Client: My target is a bacterial ABM domain-containing protein: MLIRVVRMKFRPEAVPAFLENFEANKNSIRNFPGCQHLELWQDHDSENIFMTYSHWESEEALNQYRDSELFKSVWSFTRALFSEKPQALSSKKMQEVGK

My starting nanobody is: EVQLVESGGGLVQPGGSLRLSCAASGRGFSTLNLAWYRQAPGKGRELVAGITRRGVTFYADSVKGRFTISRDNAKNTLYLQMNSLRPEDTAVYYCVAYPLLLLGPSSGGFENFEYWGQGTLVTVSS

This is the structural model for those sequences.
């Protein structure tokens, strides 16, 4: 399982446009083959910073999504909204700690 | 497929106004997110303004307060009202459309999911 975090900083006035576009596409992304989890986070202190947190069954599954018409359509518009270049991280879970 | 044709460019003095239009045909206009980009001589293309299919607008800092983007879904037309024009606004202005989903063969690249007009020249000079 691959954990993907994408951090995005938007022009403040573009936040409603980003949220509208995410709403229109979130279910298609969540149901893309190999997607196992999807969340949208807003930074605690900055209203214009958002992160997507997602789980993919493998790096290959993530790459198939990133090469898809769905991703390219979503990203084509979303990139116009940024105030700075986005950052992305891929990780694997090393440990999960129970209570 | 979407076809986009810009008009309304021209020569204007500093402080003047112009209204750009972008006529769209092909795919349903009301489903498109839309934007204006510009390219000054020797520079890259930069965002000017955008408007979502539901009418949410956003602007580059350099034009905020001076430019107004709007759309008329009945006429399949995107507009840019440019007021208080400055010499640095001199550029070729492009209309851009972003289909929500593009179905068909694609070998991948963001350009396949963006449709660009041919551009209209705006020159701001004395």
């Amino acid at each position: 399982m691959l954990i993907r975090v994408v951090r995005m900083k938007f022009r403040p006035e573009a936040v409603p446009a980003f949220l509208e576009n995410f709403e229109a596409n979130k279910n298609s992304i969540r149901n893309f083959p190999g997607c196992q989890h999807l969340e949208l986070w807003q930074d605690h202190d900055s209203e214009n910073i958002f992160m997507t947190y997602s789980h993919w069954e493998s790096e290959e599954a993530l790459n198939q999504y990133r090469d898809s018409e769905l991703f390219k359509s979503v990203w084509s518009f979303t990139r116009a909204l940024f105030s700075e270049k986005p950052q992305a991280l891929s990780s694997k879970k090393m440990q999960e700690v129970g209570k | 497929e979407v076809q986009l044709v810009e008009s309304g460019g021209g020569l204007v003095q500093p402080g003047g106004s112009l209204r750009l239009s972008c006529a769209a045909s092909g795919r349903g206009f009301s489903t498109l997110n839309l934007a204006w980009y510009r390219q000054a001589p020797g520079k890259g293309r930069e965002l000017v303004a955008g408007i979502t299919r539901r009418g949410v607008t956003f602007y580059a800092d350099s034009v905020k307060g001076r430019f107004t983007i709007s759309r008329d879904n009945a006429k399949n037309t995107l507009y840019l009202q440019m007021n208080s024009l400055r010499p640095e606004d001199t550029a070729v202005y492009y209309c851009v459309a972003y289909p929500l989903l593009l179905l068909g063969p694609s070998s991948g690249g963001f350009e396949n999911f963006e449709y660009w007009g041919q551009g209209t020249l705006v020159t701001v000079s004395s």

Where do they meet?

Consultant: On a mostly helical surface. The binder's CDR2 covers target E13 through E20, its CDR3 lies along target E69 through R79, and all three CDRs touch target F77. Numbering is sequential along each chain, with no antibody scheme. Every structure and binding change here is a computed prediction, not an observation.

Client: What about Y59F+Y98V+S107L? Binder Y59 grazes target R11 and E13, Y98 rests on target S76 and F77, and S107 has no steady contact.

Consultant: Predicted binding is far weaker, so the start remains the incumbent. The mutant has no reliable pose. Valine may leave target F77 poorly covered, but the three replacements cannot be separated.

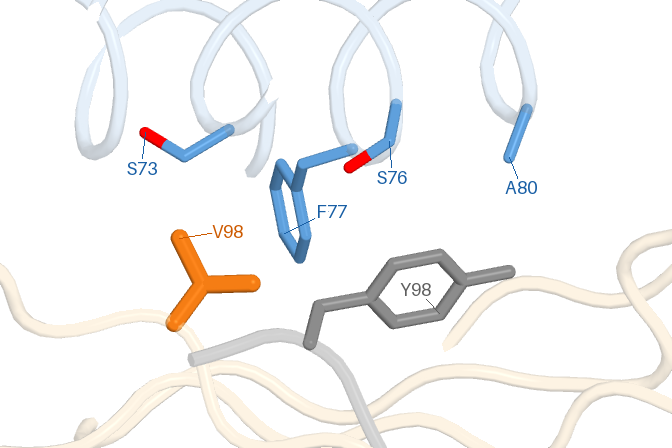
Y98V near target S73, S76, F77 and A80, with the old side chain gray, the new one orange and target residues blue. Here and below, any dashes link polar atoms that lie close in one sampled model; the description keeps to bonds found in a majority of the models.

Client: And T52V? The threonine sits against target A17, E20 and F77, hydrogen-bonding to E20.

Consultant: Computed binding goes down sharply, and no convincing complex forms. Valine is nearly the same size but lacks the hydroxyl, which suggests that the hydrogen bond matters.

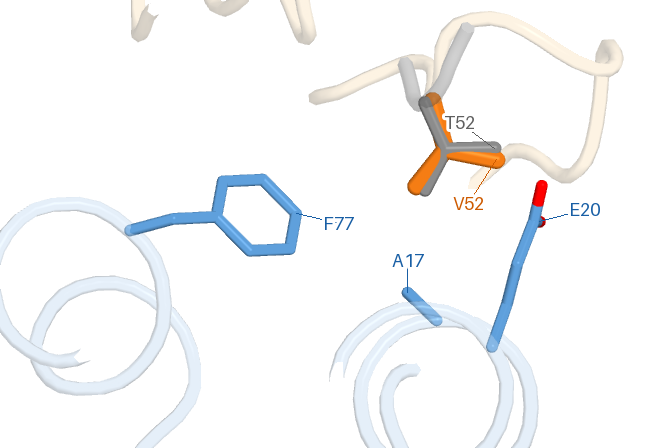
T52V beside target A17, E20 and F77.

Client: How does L103V+F113Y+E114Y fare? L103 has no steady partner. F113 lies against target E69, K72 and S73, with a backbone hydrogen bond to S76. Binder E114 hydrogen-bonds to that serine and forms a salt bridge with target R79.

Consultant: It ranks far lower, with no dependable placement. Losing the salt bridge is a plausible cause, though this mutant alone cannot establish that.

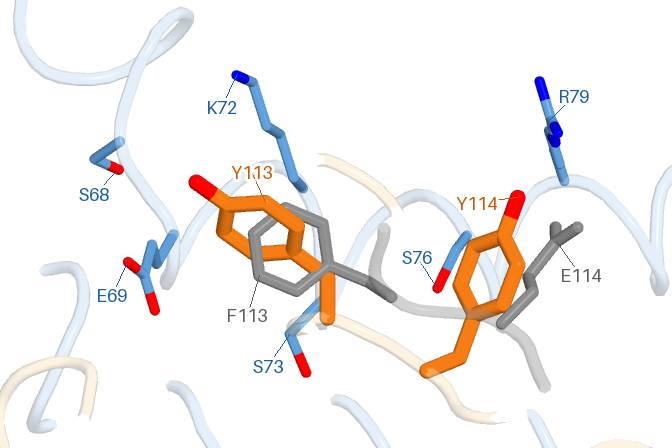
F113Y and E114Y near target E69, K72, S73, S76 and R79.

Client: What does N33I do? This CDR1 asparagine touches target F77.

Consultant: The mutant is much less likely to bind, by the model, and its pose is uncertain. A hydrophobic residue might seem to suit phenylalanine, but isoleucine's branched shape may fit poorly here.

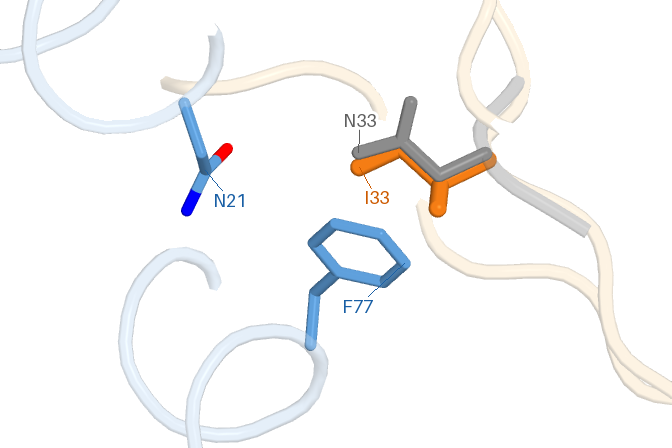
N33I laid onto the earlier pose, near target N21 and F77.

Client: And V56K+Y98E+L103R? V56 contacts target P16 and A17, Y98 covers target S76 and F77, and binder L103 makes no lasting contact.

Consultant: Predicted affinity decreases greatly, leaving no trustworthy pose. Charges at the two packing positions are probably costly to bury, although no single replacement can take the blame.

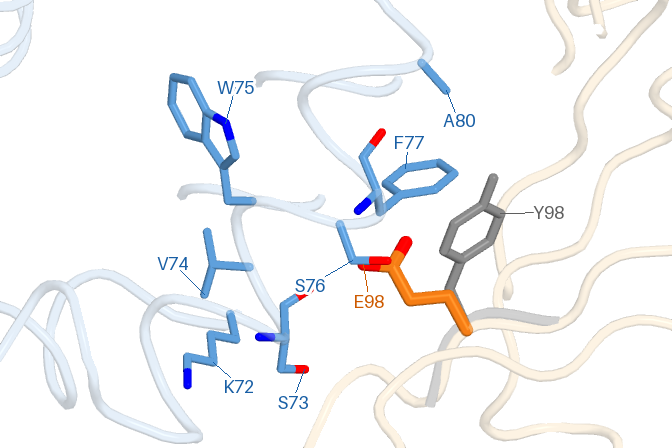
Y98E laid onto the earlier pose, near target S73, S76, F77 and A80.

Client: What about R53H? The arginine only brushes target E20 and A24.

Consultant: Computed binding is about the same, so the start stays. Histidine just reaches target E20, suggesting that arginine's charge contributes little here.

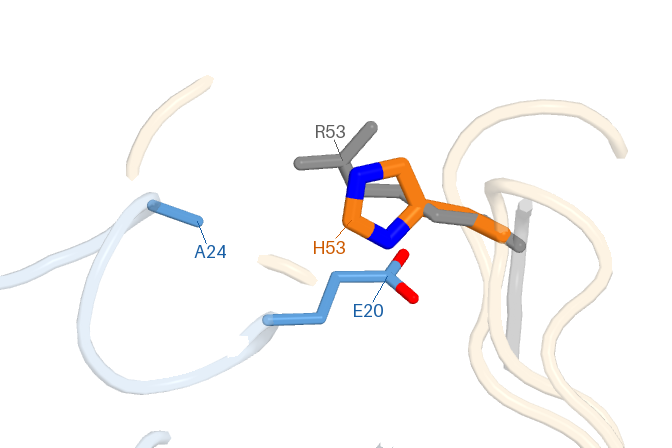
R53H near target E20 and A24.

Client: And T52R, replacing the threonine that hydrogen-bonds to target E20 and touches A17 and F77?

Consultant: Predicted binding is much weaker, with no settled pose. Arginine could in principle pair with the glutamate, but is probably too large. Together with T52V, this points to a need for both small size and a hydroxyl.

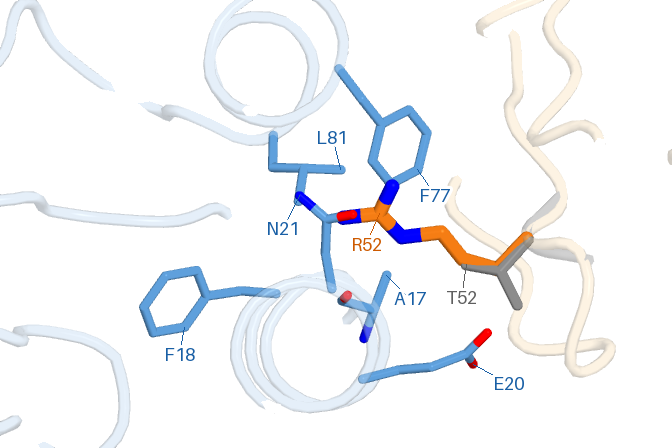
T52R laid onto the earlier pose, among target A17, E20, N21 and F77.

Client: What about F113Y alone? The phenylalanine meets target E69, K72 and S73, with a backbone hydrogen bond to S76.

Consultant: Predicted affinity increases, and this mutant becomes the incumbent. Tyrosine lies against target K72, S73 and S76, without the E69 contact or backbone bond. That shift does not clearly explain the gain, but a replacement from a losing combination can evidently help alone.

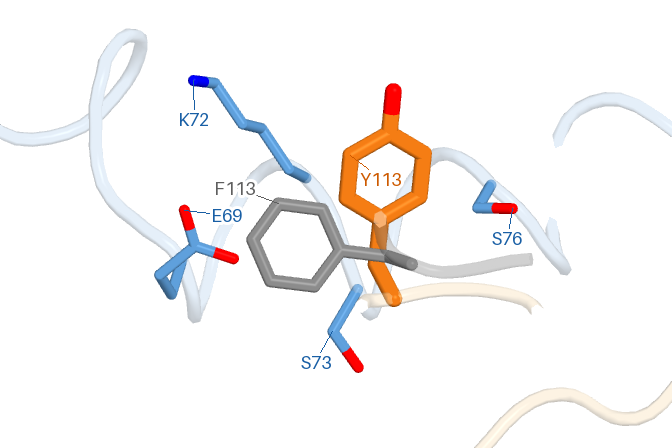
F113Y beside target E69, K72, S73 and S76.

Client: How does N33I fare on this incumbent, again replacing the asparagine against target F77?

Consultant: It ranks far lower and cannot be placed reliably. The same result in both backgrounds suggests that asparagine's shape or polarity matters.

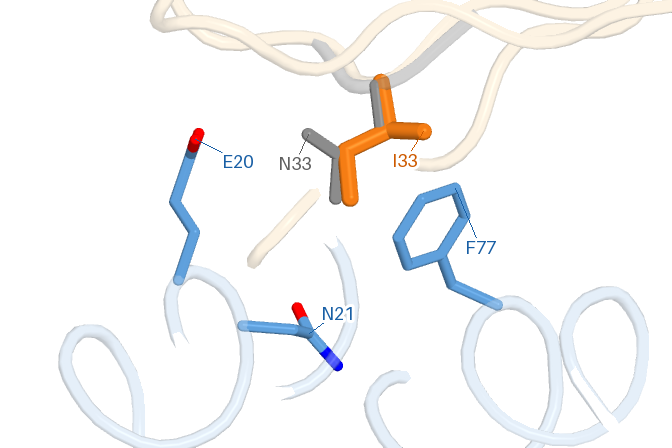
N33I laid onto the earlier pose, near target E20, N21 and F77.

Client: And E114Y alone? The glutamate hydrogen-bonds to target S76 and pairs with R79.

Consultant: Computed binding goes down steeply, and no credible pose remains. Tyrosine is bulkier and cannot form the salt bridge. This replacement could be enough to explain the result for L103V+F113Y+E114Y.

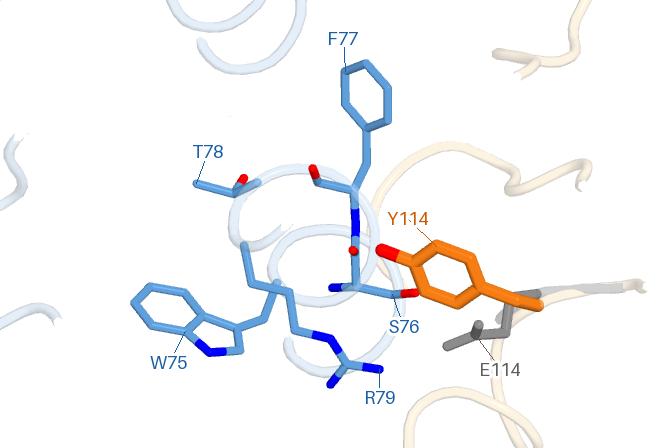
E114Y laid onto the earlier pose, near target S76, F77 and R79.

Client: What happens with F58R? The ring nestles among target E13, A14, A17, F77 and L81.

Consultant: By the model, the mutant is far less likely to bind, and its placement is unresolved. Despite the nearby glutamate, this patch is mostly nonpolar and probably suits a ring better than a charge.

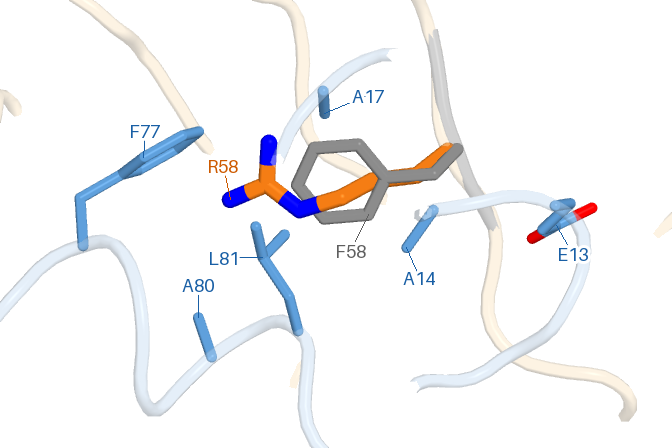
F58R laid onto the earlier pose, among target E13, A14, A17, F77 and L81.

Client: And P105T? That CDR3 proline has no steady contact with the target.

Consultant: Predicted binding is stronger, so P105T joins F113Y in the incumbent. Threonine has no steady partner either, so contacts do not explain it. Removing proline's backbone constraint may let the loop settle differently.

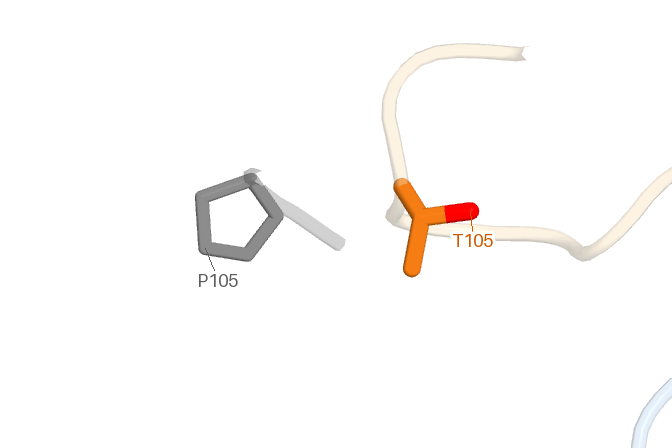
P105T, with the old binder laid onto the new pose and no target residue close enough to draw.

Client: What about L100N+L103G+Y113F? In the incumbent, L100 touches target A24, L103 now rests on target F32, and Y113 meets target K72, S73 and S76.

Consultant: Computed binding goes up, and all three replacements carry forward. N100 skims target N21 and N25, G103 makes a backbone hydrogen bond to target S28, and F113 regains its original contacts. Elsewhere, binder L47 comes against target R11, while the hydrogen bonds from the binder's P99 backbone to target S73 and from E114 to target S76 disappear. Glycine may help the loop rearrange, but no replacement earns individual credit.

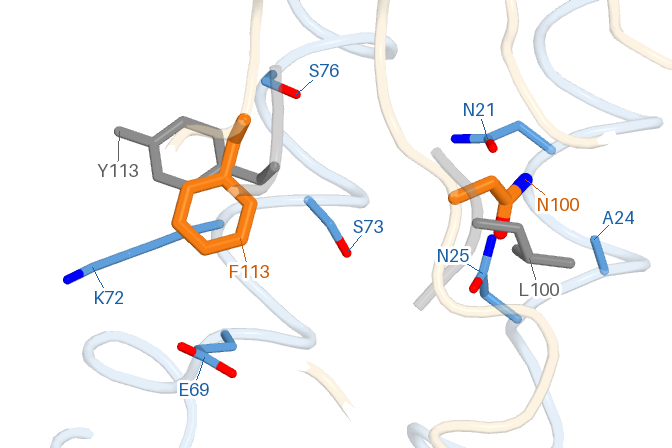
Y113F and L100N with target N21, A24, N25, E69, K72, S73 and S76.

Client: And S107Y? The serine now touches target E69 and hydrogen-bonds to it.

Consultant: Predicted affinity decreases, so the incumbent keeps serine. Tyrosine loses that contact and only grazes target S28, whose backbone hydrogen bond with binder G103 also goes. The larger ring probably displaces the loop.

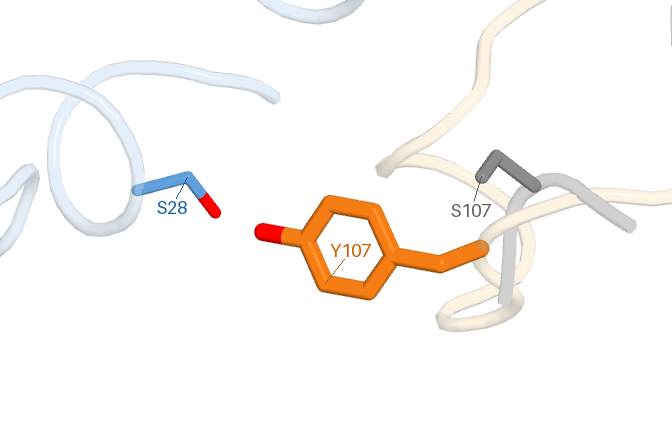
S107Y near target S28, with the old binder laid onto the new pose.

Client: What does R53Y do? The arginine still only brushes target E20 and A24.

Consultant: This mutant ranks higher and becomes the incumbent. Tyrosine touches the same residues just as lightly, and binder R54 loses a backbone hydrogen bond to target E20. The contacts do not explain why tyrosine helps where histidine makes no difference.

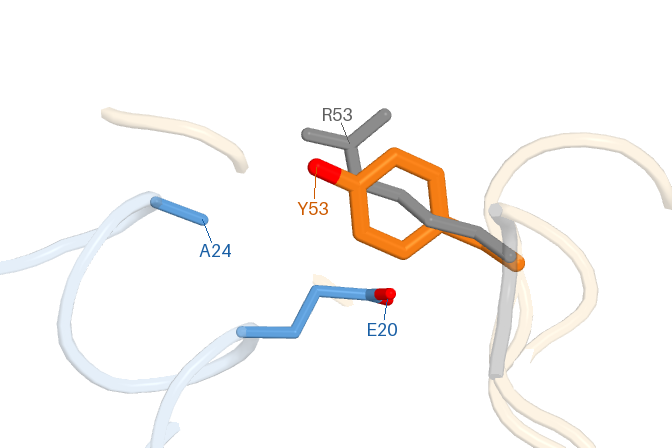
R53Y near target E20 and A24.

Client: And T105K, where the threonine has no regular target partner?

Consultant: Predicted binding is essentially unchanged, so threonine stays. Lysine finds no steady contact either, which fits the idea that removing proline matters more than the particular side chain.

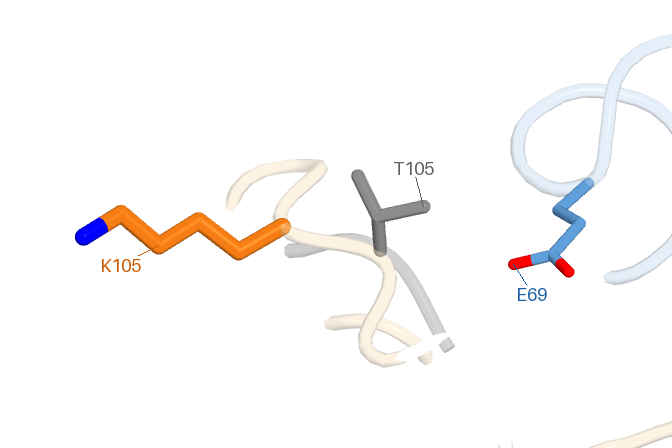
T105K with target E69.

Client: Which design ranks highest overall?

Consultant: The one carrying R53Y+L100N+L103G+P105T, with position 113 back to phenylalanine. Its predicted binding is far stronger than the start's, and its interface is modelled with confidence.

Its sequence is: EVQLVESGGGLVQPGGSLRLSCAASGRGFSTLNLAWYRQAPGKGRELVAGITYRGVTFYADSVKGRFTISRDNAKNTLYLQMNSLRPEDTAVYYCVAYPNLLGGTSSGGFENFEYWGQGTLVTVSS

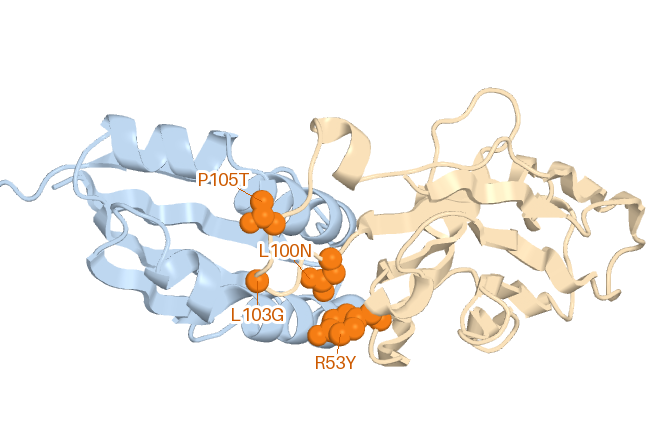
The whole final complex, with the target pale blue, the binder pale orange and side chains that differ from the start as orange spheres.

Client: So what does this target want from a binder?

Consultant: The predictions favor close packing around target F77 by binder N33, T52, F58 and Y98. That means a compact amide at 33, a small hydroxyl-bearing residue at 52 to reach target E20, and a nonpolar ring at 58. Tyrosine at 98 and valine at 56 also look worth keeping, though both change only in combinations.

Along the other side of the site, they favor an aromatic residue at binder position 113, a glutamate at 114 facing target R79, and a small polar residue at 107 near target E69. Binder positions 53 and 105 have more freedom, with tyrosine preferred at 53 and threonine or lysine at 105. Asparagine at 100 and glycine at 103 are supported only as part of their combination.

The predictions argue against putting charge into the nonpolar patches, adding bulk at 52 or 107, and trading the polar groups at 33, 52 or 114 for more hydrophobic ones.